# Antibody substitutions against a Microvirga DUF6894 protein

The target was a DUF6894 domain-containing protein from Microvirga.

Target sequence: MPRYFFDTHDGTRFTRDDKGKELKDLEAAKAEAKKALPDIVKDEVSDGDRRAFVVIVKDEAVRPILRVTLSLNVETLSQGSTEAAR

Starting antibody Fv, numbered sequentially along each chain: VH: QVQLVQSGAEVKKPGASVKVSCETSGYSSRRYLISWVRQAPGHGLEWMGWILPYFDTTNYAQKLQGRVTMTTDTSTSTAYMELRSLRSDDTAVYYCARGKFFSQPLAYWGQGTLVTVSS VL: DIQMTQSPSSVSASVGDRVTITCRASQGISNYLAWFQHKPGKAPKLLIYAASSLQSGVPSRFSGSGSGTDFTLTISSLQPEDFATYYCQQYFSNSWTFGQGTRLEIK

Backbone model:
Amino acid sequence: MPRYFFDTHDGTRFTRDDKGKELKDLEAAKAEAKKALPDIVKDEVSDGDRRAFVVIVKDEAVRPILRVTLSLNVETLSQGSTEAAR
Amino acid sequence: QVQLVQSGAEVKKPGASVKVSCETSGYSSRRYLISWVRQAPGHGLEWMGWILPYFDTTNYAQKLQGRVTMTTDTSTSTAYMELRSLRSDDTAVYYCARGKFFSQPLAYWGQGTLVTVSS
Amino acid sequence: DIQMTQSPSSVSASVGDRVTITCRASQGISNYLAWFQHKPGKAPKLLIYAASSLQSGVPSRFSGSGSGTDFTLTISSLQPEDFATYYCQQYFSNSWTFGQGTRLEIK
Repeated sequence: MPRYFFDTHDGTRFTRDDKGKELKDLEAAKAEAKKALPDIVKDEVSDGDRRAFVVIVKDEAVRPILRVTLSLNVETLSQGSTEAAR
Repeated sequence: QVQLVQSGAEVKKPGASVKVSCETSGYSSRRYLISWVRQAPGHGLEWMGWILPYFDTTNYAQKLQGRVTMTTDTSTSTAYMELRSLRSDDTAVYYCARGKFFSQPLAYWGQGTLVTVSS
Repeated sequence: DIQMTQSPSSVSASVGDRVTITCRASQGISNYLAWFQHKPGKAPKLLIYAASSLQSGVPSRFSGSGSGTDFTLTISSLQPEDFATYYCQQYFSNSWTFGQGTRLEIK
């Protein structure tokens, strides 16, 4: 089975996956990234109003092939803005 | 509330190996990095490497490549650092530390383990 | 590896003084910079992370600033318990590095 690598970052700080996982194909690698990212950031995603976390999936040649992003954005809506913008 | 408790002091001869343990309190959280840092007498802090328990991913300081192994046992919430082929300049206090995956990598520290290498 | 250079190597100061310690990275590290206090016989203590964020339980007389390559730790009014060695540390790359340390001595 092909081996895929799952690097993570929060915009600038990067963690490289040198071990990787053997997975059936690209669709399995995408499914793995979609499952892993929320689990990894569970305790951090709510720390602040603008958080973005990224997994980069790489193939056996260490080439990036997918980017998966999870973000949280909180916007305070002013009373005047809410009333006017309707 | 996070406590890291390390194994006791050790005295070793050159050429031997040492394995230092670091137990965290409560349930293991595999989301956090565990890092190992040492300080030799008269020297500053030296980063040795880290392990991400979730993927068992490791990264070691270049000067220690081939001599160091970092592992975890999630059933006991314990991280291990093994240093092989010990030399006298490996005499140091060895610390484990942990933090959140991205934001606070070295927030909580163990008490330190003195390893003395002498003939 | 990213090299971290601290200045000064040591400083003597009196209680109540303002003390500034600097740290320079050999390449850009954004704000992935931490400051630690280390006293003999104790574990290092995190003071500042993300260049300027004060760790919980750390007195407000400690502050950090900077981004990119140049960073500063400031103690606004030195206290007797602040005698220690201070280290900066980058956690931008996979291979982390500490500065060589700054020893702070109270006159």

All structures and outcomes here were computed, and none has been tested experimentally.

## 1. Light-chain F92L/N94D

In CDR-L3, Phe92 only grazed the target's Arg13 and Phe14, while Asn94 brushed Phe14, Thr15 and Arg16. The candidate was predicted to bind far more tightly than the starting antibody and became the best design so far.

Leu92 formed a backbone hydrogen bond to target Arg13, and Asp94 kept just a faint contact with Phe14. A smaller side chain at 92 may have let the loop settle against the target's strand, though the effects of the paired substitutions could not be separated.

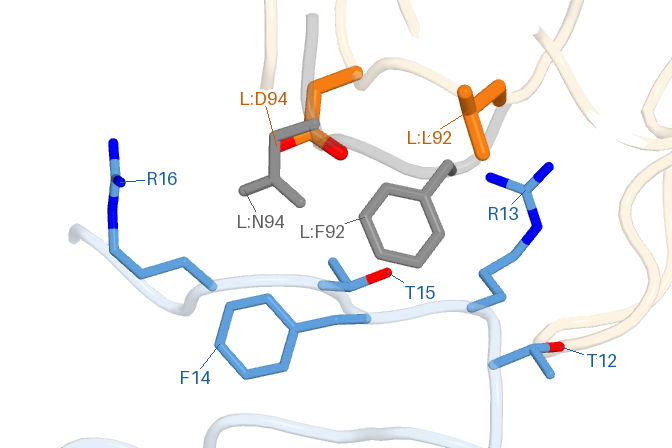
Light-chain F92L/N94D beside target Arg13, Phe14 and Thr15, with old side chains gray, new ones orange and target residues blue. Throughout, dashed lines are the polar contacts of just the one model drawn; the text follows the consensus of the predictions, so the two can differ.

## 2. Heavy-chain K100R/F101Y

Lys100 in CDR-H3 hydrogen-bonded to the backbone of target Asp43, lay against Glu44 and formed a salt bridge with Asp47. Phe101 rested on Thr8 and Ile40, its backbone bonded to Glu44. This candidate was expected to be a stronger binder, and both substitutions were carried forward.

Arg100 kept the lysine's interactions and also pressed against Asp43, while Tyr101 added a hydrogen bond to Thr8. Arginine's broad charged group and tyrosine's hydroxyl both plausibly suited these polar partners. Elsewhere, heavy-chain Thr57 met target Thr15, heavy-chain Phe55 left Ile40, and light-chain Tyr32 lost its hydrogen bond to Thr12.

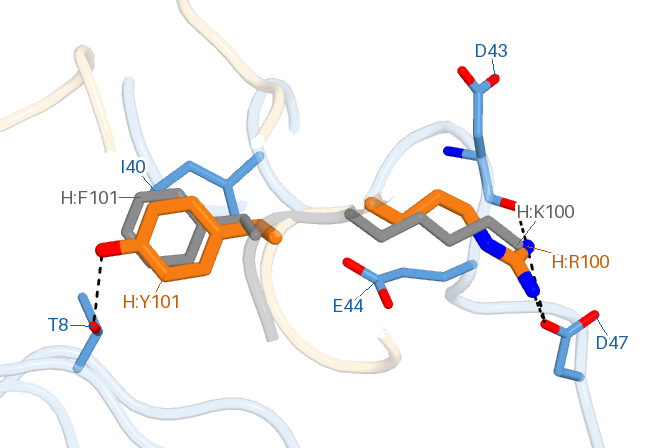
Heavy-chain K100R/F101Y with target Thr8, Ile40, Asp43, Glu44 and Asp47.

## 3. Heavy-chain R31K/F55P

Arg31 in CDR-H1 held target Asp39 through a salt bridge and a hydrogen bond to its backbone, and lay against the like-charged Lys42. Phe55 in CDR-H2 contacted Phe6, Thr8 and Ala36. The model rated the candidate much less likely to bind, and it was dropped.

No reliable pose emerged. Lysine might not reproduce arginine's hydrogen bonding, while proline removed an aromatic ring and could have distorted the loop. Either might have been responsible.

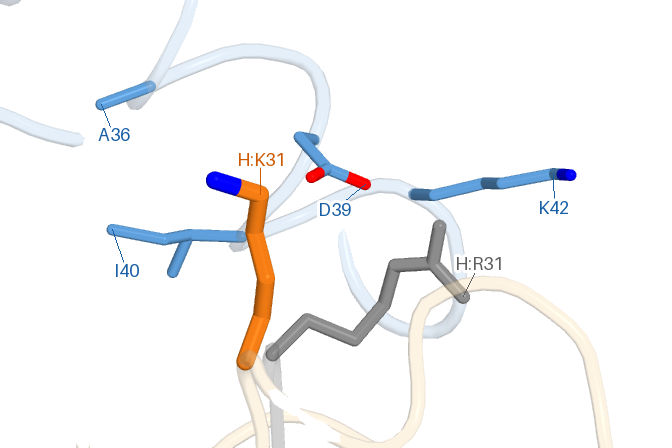
Heavy-chain R31K laid onto the earlier design's pose, near target Asp39, Ile40 and Lys42.

## 4. Heavy-chain T57Y

Thr57 in CDR-H2 sat against target Thr15. Its replacement was predicted to be severely damaging, so threonine stayed.

Tyr57 still touched Thr15 and also reached Asp17, but heavy-chain Leu52 lost its contact with Thr15. The ring may have crowded a site better suited to a small residue, although the contacts did not fully explain so large a loss.

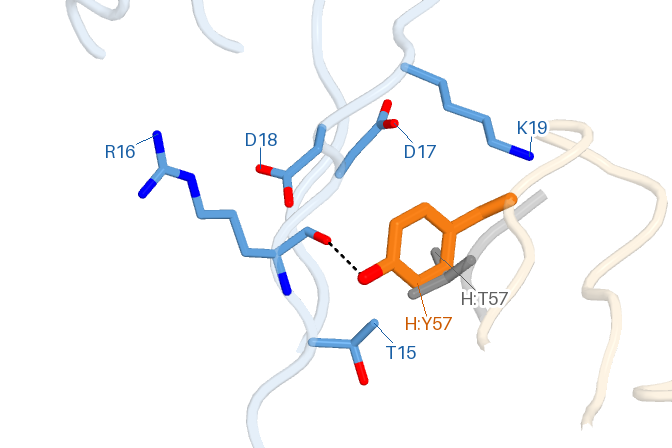
Heavy-chain T57Y beside the target stretch from Thr15 to Lys19.

## 5. Light-chain Y32R

Tyr32 in CDR-L1 lay across target Thr12 and Arg13. With arginine there, the antibody was predicted to bind far worse than the best design so far, and the substitution was discarded.

The model could not place this candidate with confidence. A flat, neutral ring is a good partner for an arginine side chain, and exchanging it for a positive charge probably cost packing and introduced repulsion from Arg13.

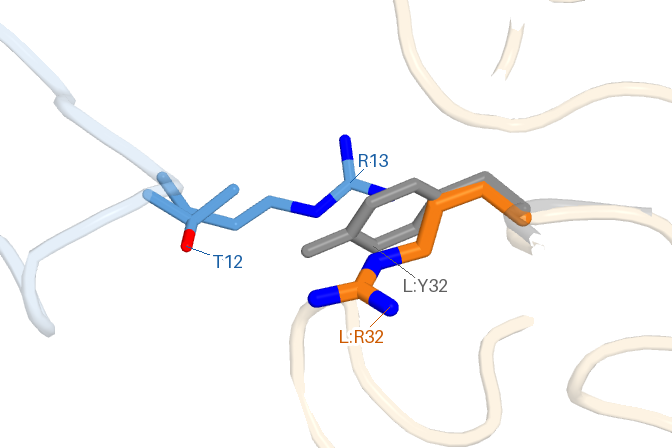
Light-chain Y32R superimposed on the earlier design's pose, with target Thr12 and Arg13.

## 6. Heavy-chain R100Q/Y101H

Arg100 engaged the acidic target loop at Asp43, Glu44 and Asp47, while Tyr101 bonded to Thr8 and Glu44 and covered Ile40. A much weaker binder was expected from this pair, which was not kept.

The complex had no dependable pose. Glutamine could not form the salt bridge to Asp47, and histidine offered a smaller, more polar ring to Ile40, so both plausibly contributed.

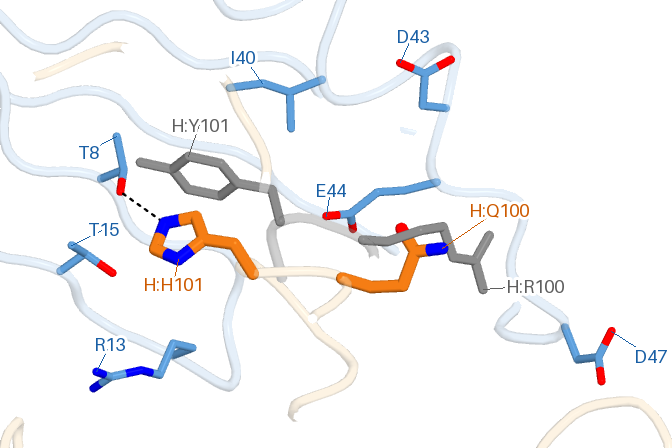
Heavy-chain R100Q/Y101H with target residues including Thr8, Ile40, Glu44 and Asp47.

## 7. Heavy-chain Q104R

Gln104 in CDR-H3 lay against target Arg13 and hydrogen-bonded to it. The substitution was predicted to be advantageous, and the candidate became the best design so far.

Arg104 stayed against Arg13, despite their like charges, and hydrogen-bonded to Thr15 instead. Arginines can stack face to face, and the longer reach may have outweighed the repulsion. Heavy-chain Arg30 also ceased to lie near target Lys21 and Lys35, perhaps easing repulsion there.

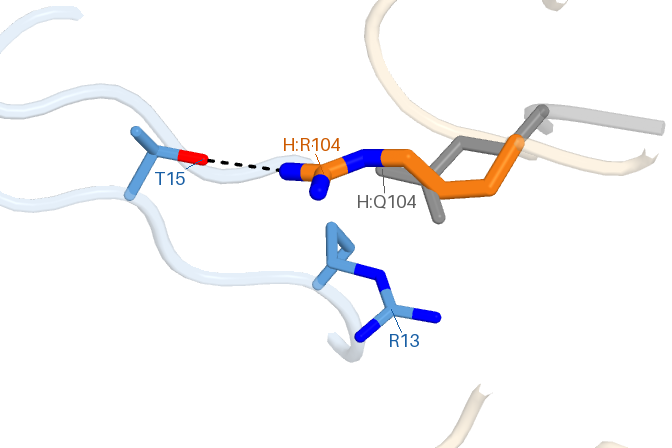
Heavy-chain Q104R next to target Arg13 and Thr15.

## 8. Heavy-chain R104E with light-chain Y91Q

Heavy-chain Arg104 contacted target Arg13 and Thr15, and light-chain Tyr91 in CDR-L3 made a backbone hydrogen bond to Arg13. Predicted binding was far weaker, and neither substitution was retained.

No trustworthy pose was found, although glutamate might in principle have paired with Arg13. Losing the reach to Thr15 could have mattered, as could losing a ring that may have supported CDR-L3.

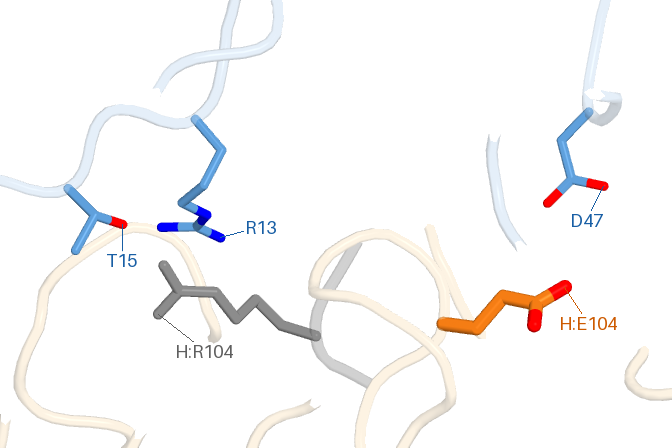
Heavy-chain R104E laid onto the earlier design's pose, with target Arg13, Thr15 and Asp47.

## 9. Heavy-chain S28T

Ser28 in CDR-H1 had no lasting contact with the target. Threonine was predicted to be tolerated, with essentially no change, and the best design so far kept its serine.

Thr28 likewise made no steady contact, so its extra methyl group presumably had nothing to act on.

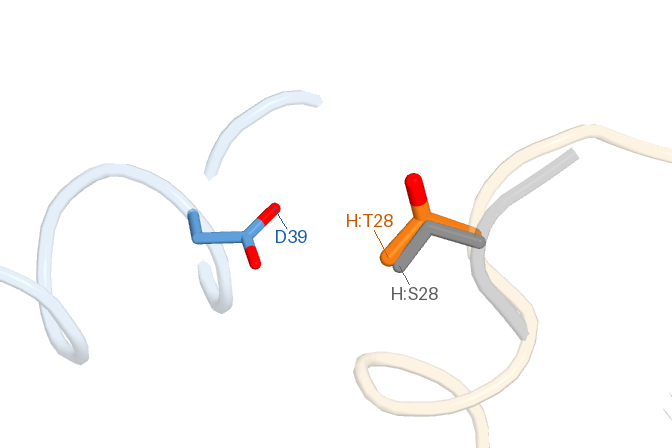
Heavy-chain S28T shown with target Asp39.

## 10. Heavy-chain Y101G

Tyr101 spanned the target's strand residue Thr8 and helix residue Ile40, hydrogen-bonding to Thr8 and, through its backbone, to Glu44. By the model, the glycine candidate was far less likely to bind, and it was set aside.

Its pose was unresolved. This lone substitution pointed directly to the importance of position 101: glycine probably left a gap between strand and helix and made CDR-H3 more flexible.

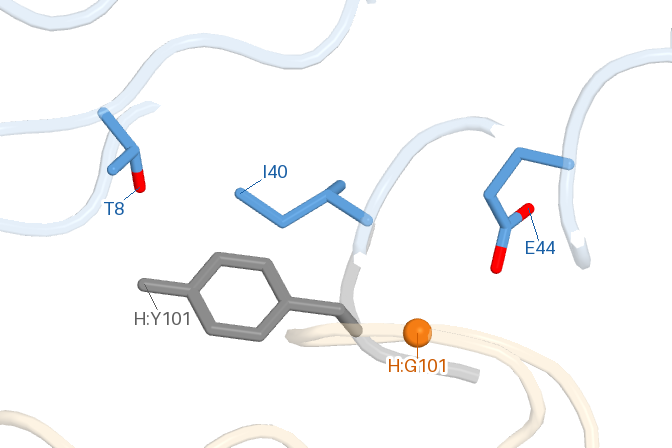
Heavy-chain Y101G with target Thr8, Ile40 and Glu44.

## 11. Heavy-chain R31Y/Y101R

Arg31 was salt-bridged to target Asp39 and touched Ile40 and Lys42, while Tyr101 lay on Thr8 and Ile40. Exchanging their residue types was predicted to be highly damaging, and the best design so far stood.

The model gave no convincing complex. The exchange removed a positive partner from Asp39 and put a charge where a ring had covered hydrophobic Ile40; either mismatch could explain the result.

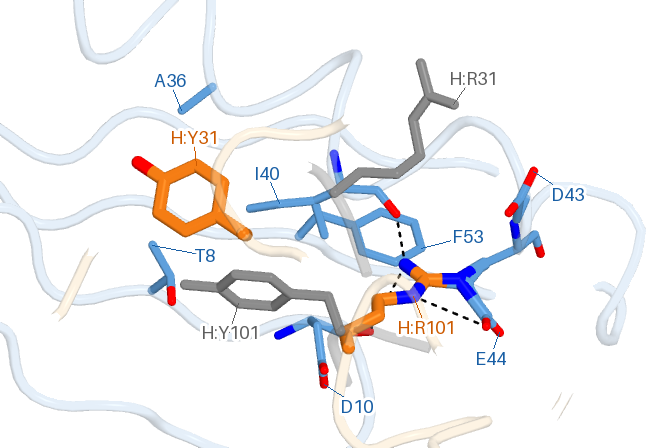
Heavy-chain R31Y/Y101R among target residues including Thr8, Ile40, Asp43 and Glu44.

## 12. Heavy-chain Y54W/F102G

Tyr54 in CDR-H2 lay along the target helix at Ala36, Asp39 and Ile40, hydrogen-bonding to Asp39. Phe102 in CDR-H3 nestled among Thr8, His9, Asp10, Arg13, Ile40, Val41, Glu44 and Phe53, with a backbone bond to Glu44. The candidate was expected to be a far weaker binder and went no further.

Its placement was uncertain. Emptying the pocket around Phe102 seemed the likelier cause, but tryptophan also added bulk and lacked the hydroxyl of Tyr54.

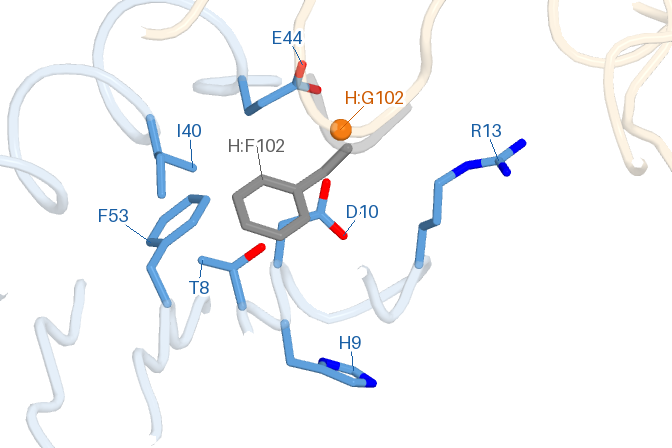
Heavy-chain F102G amid target Thr8, His9, Asp10, Arg13, Ile40, Glu44 and Phe53.

## 13. Heavy-chain R100P/F102G

Arg100 bonded to the backbone of target Asp43 and paired with Asp47, while Phe102 filled the pocket lined by Ile40, Val41 and Phe53. The resulting antibody was predicted to bind much more weakly and was not adopted.

No credible pose was obtained. A salt-bridging charge and a pocket-filling ring disappeared together, and proline and glycine could both have reshaped CDR-H3. The cost of F102G alone remained unknown.

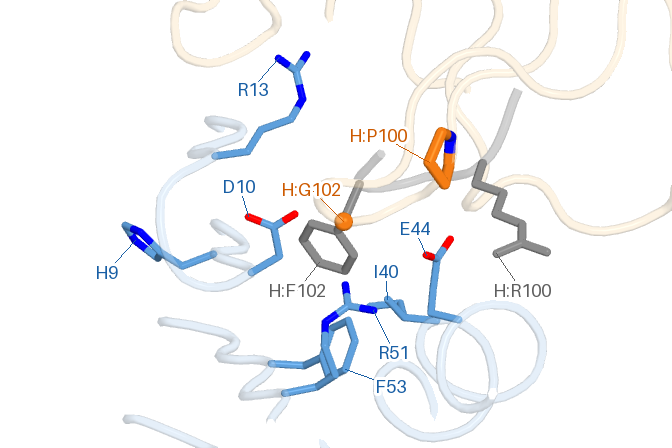
Heavy-chain R100P/F102G with target residues including Arg13, Ile40, Glu44 and Phe53.

## 14. Heavy-chain R104D

Arg104 rested on target Arg13 and hydrogen-bonded to Thr15. Aspartate made binding much less likely, by the model, so arginine remained.

The candidate could not be reliably positioned. Alongside the glutamine and glutamate candidates, this suggested that position 104 favored a long side chain without negative charge. An acid may have been repelled by target Glu44 and Asp47, despite the attraction of Arg13.

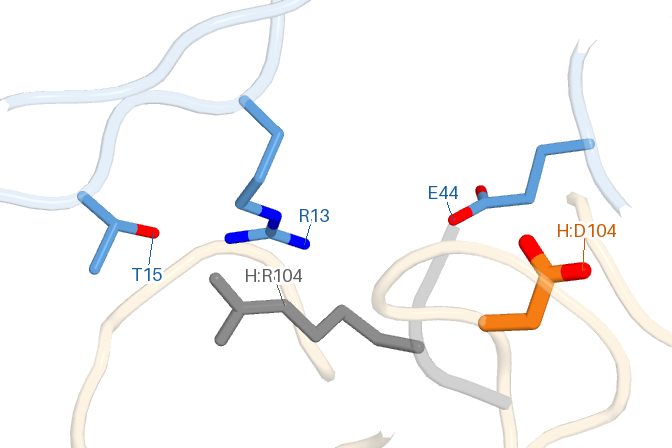
Heavy-chain R104D superimposed on the earlier design's pose, with target Arg13, Thr15 and Glu44.

## 15. Heavy-chain Y101T with light-chain S93L

Heavy-chain Tyr101 contacted target Thr8, Ile40 and Glu44, whereas light-chain Ser93 in CDR-L3 merely skimmed Arg13. The combination was predicted to bind far worse and was discarded.

No well-defined pose resulted. Threonine kept a hydroxyl but was probably too short to span Thr8 and Ile40, consistent with the glycine result. A cost from Leu93 could not be excluded.

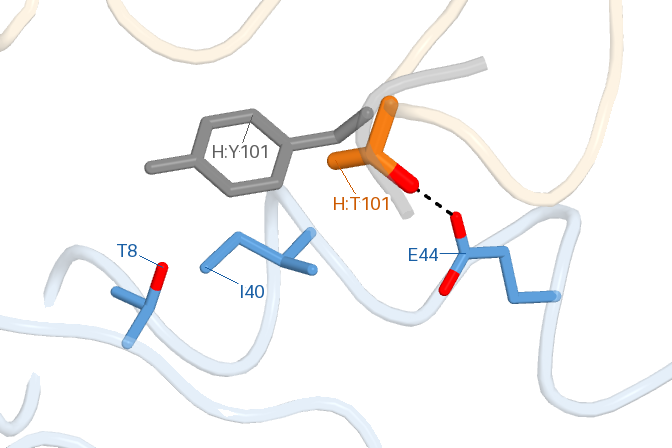
Heavy-chain Y101T near target Thr8, Ile40 and Glu44.

## The final design and what the target favored

Candidate 7 was the best overall, combining light-chain F92L/N94D with heavy-chain K100R/F101Y/Q104R. Its interface was modelled with confidence, and it was predicted to bind far more tightly than the starting antibody.

Final sequence: VH: QVQLVQSGAEVKKPGASVKVSCETSGYSSRRYLISWVRQAPGHGLEWMGWILPYFDTTNYAQKLQGRVTMTTDTSTSTAYMELRSLRSDDTAVYYCARGRYFSRPLAYWGQGTLVTVSS VL: DIQMTQSPSSVSASVGDRVTITCRASQGISNYLAWFQHKPGKAPKLLIYAASSLQSGVPSRFSGSGSGTDFTLTISSLQPEDFATYYCQQYLSDSWTFGQGTRLEIK

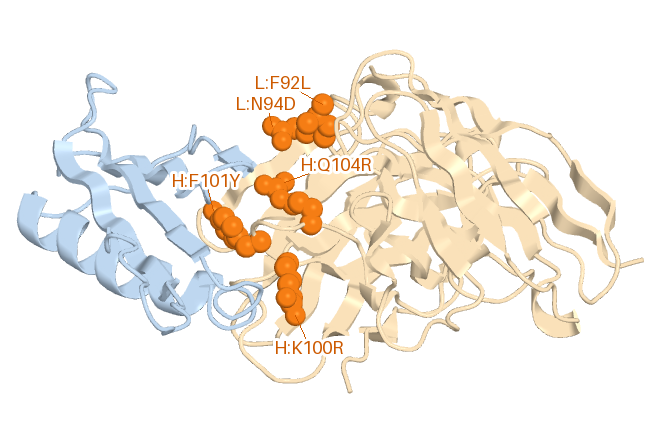
The final complex, with the target pale blue, the antibody pale orange and side chains that differ from the start as orange spheres.

The predictions favored an interface centered on CDR-H3. Heavy-chain 100 suited a positive residue facing target Asp43, Glu44 and Asp47, and 101 suited a six-membered aromatic ring over Thr8 and Ile40, with tyrosine adding a hydrogen bond. Phe102 filled the neighboring pocket, and arginine at 104 reached across Arg13 to Thr15. The backbones of residues 101 to 103 bonded to Glu44.

Around this core, heavy-chain Arg31 and Tyr54 held target Asp39, Phe55 covered Phe6 and Thr8, and Asp56 paired with Lys19. Light-chain Tyr91 and Leu92 offered backbone hydrogen bonds to Arg13. The side-chain preferences at heavy-chain 31, 54, 55, 100 and 102 were less certain, since none was substituted alone.

Single substitutions gave the clearest warnings: the predictions disfavored glycine at heavy-chain 101, aspartate at 104, bulky tyrosine at 57, and arginine in place of light-chain Tyr32. Overall, they favored keeping the central rings and offering positive side chains to the acidic loop, while judging charges near Arg13 position by position.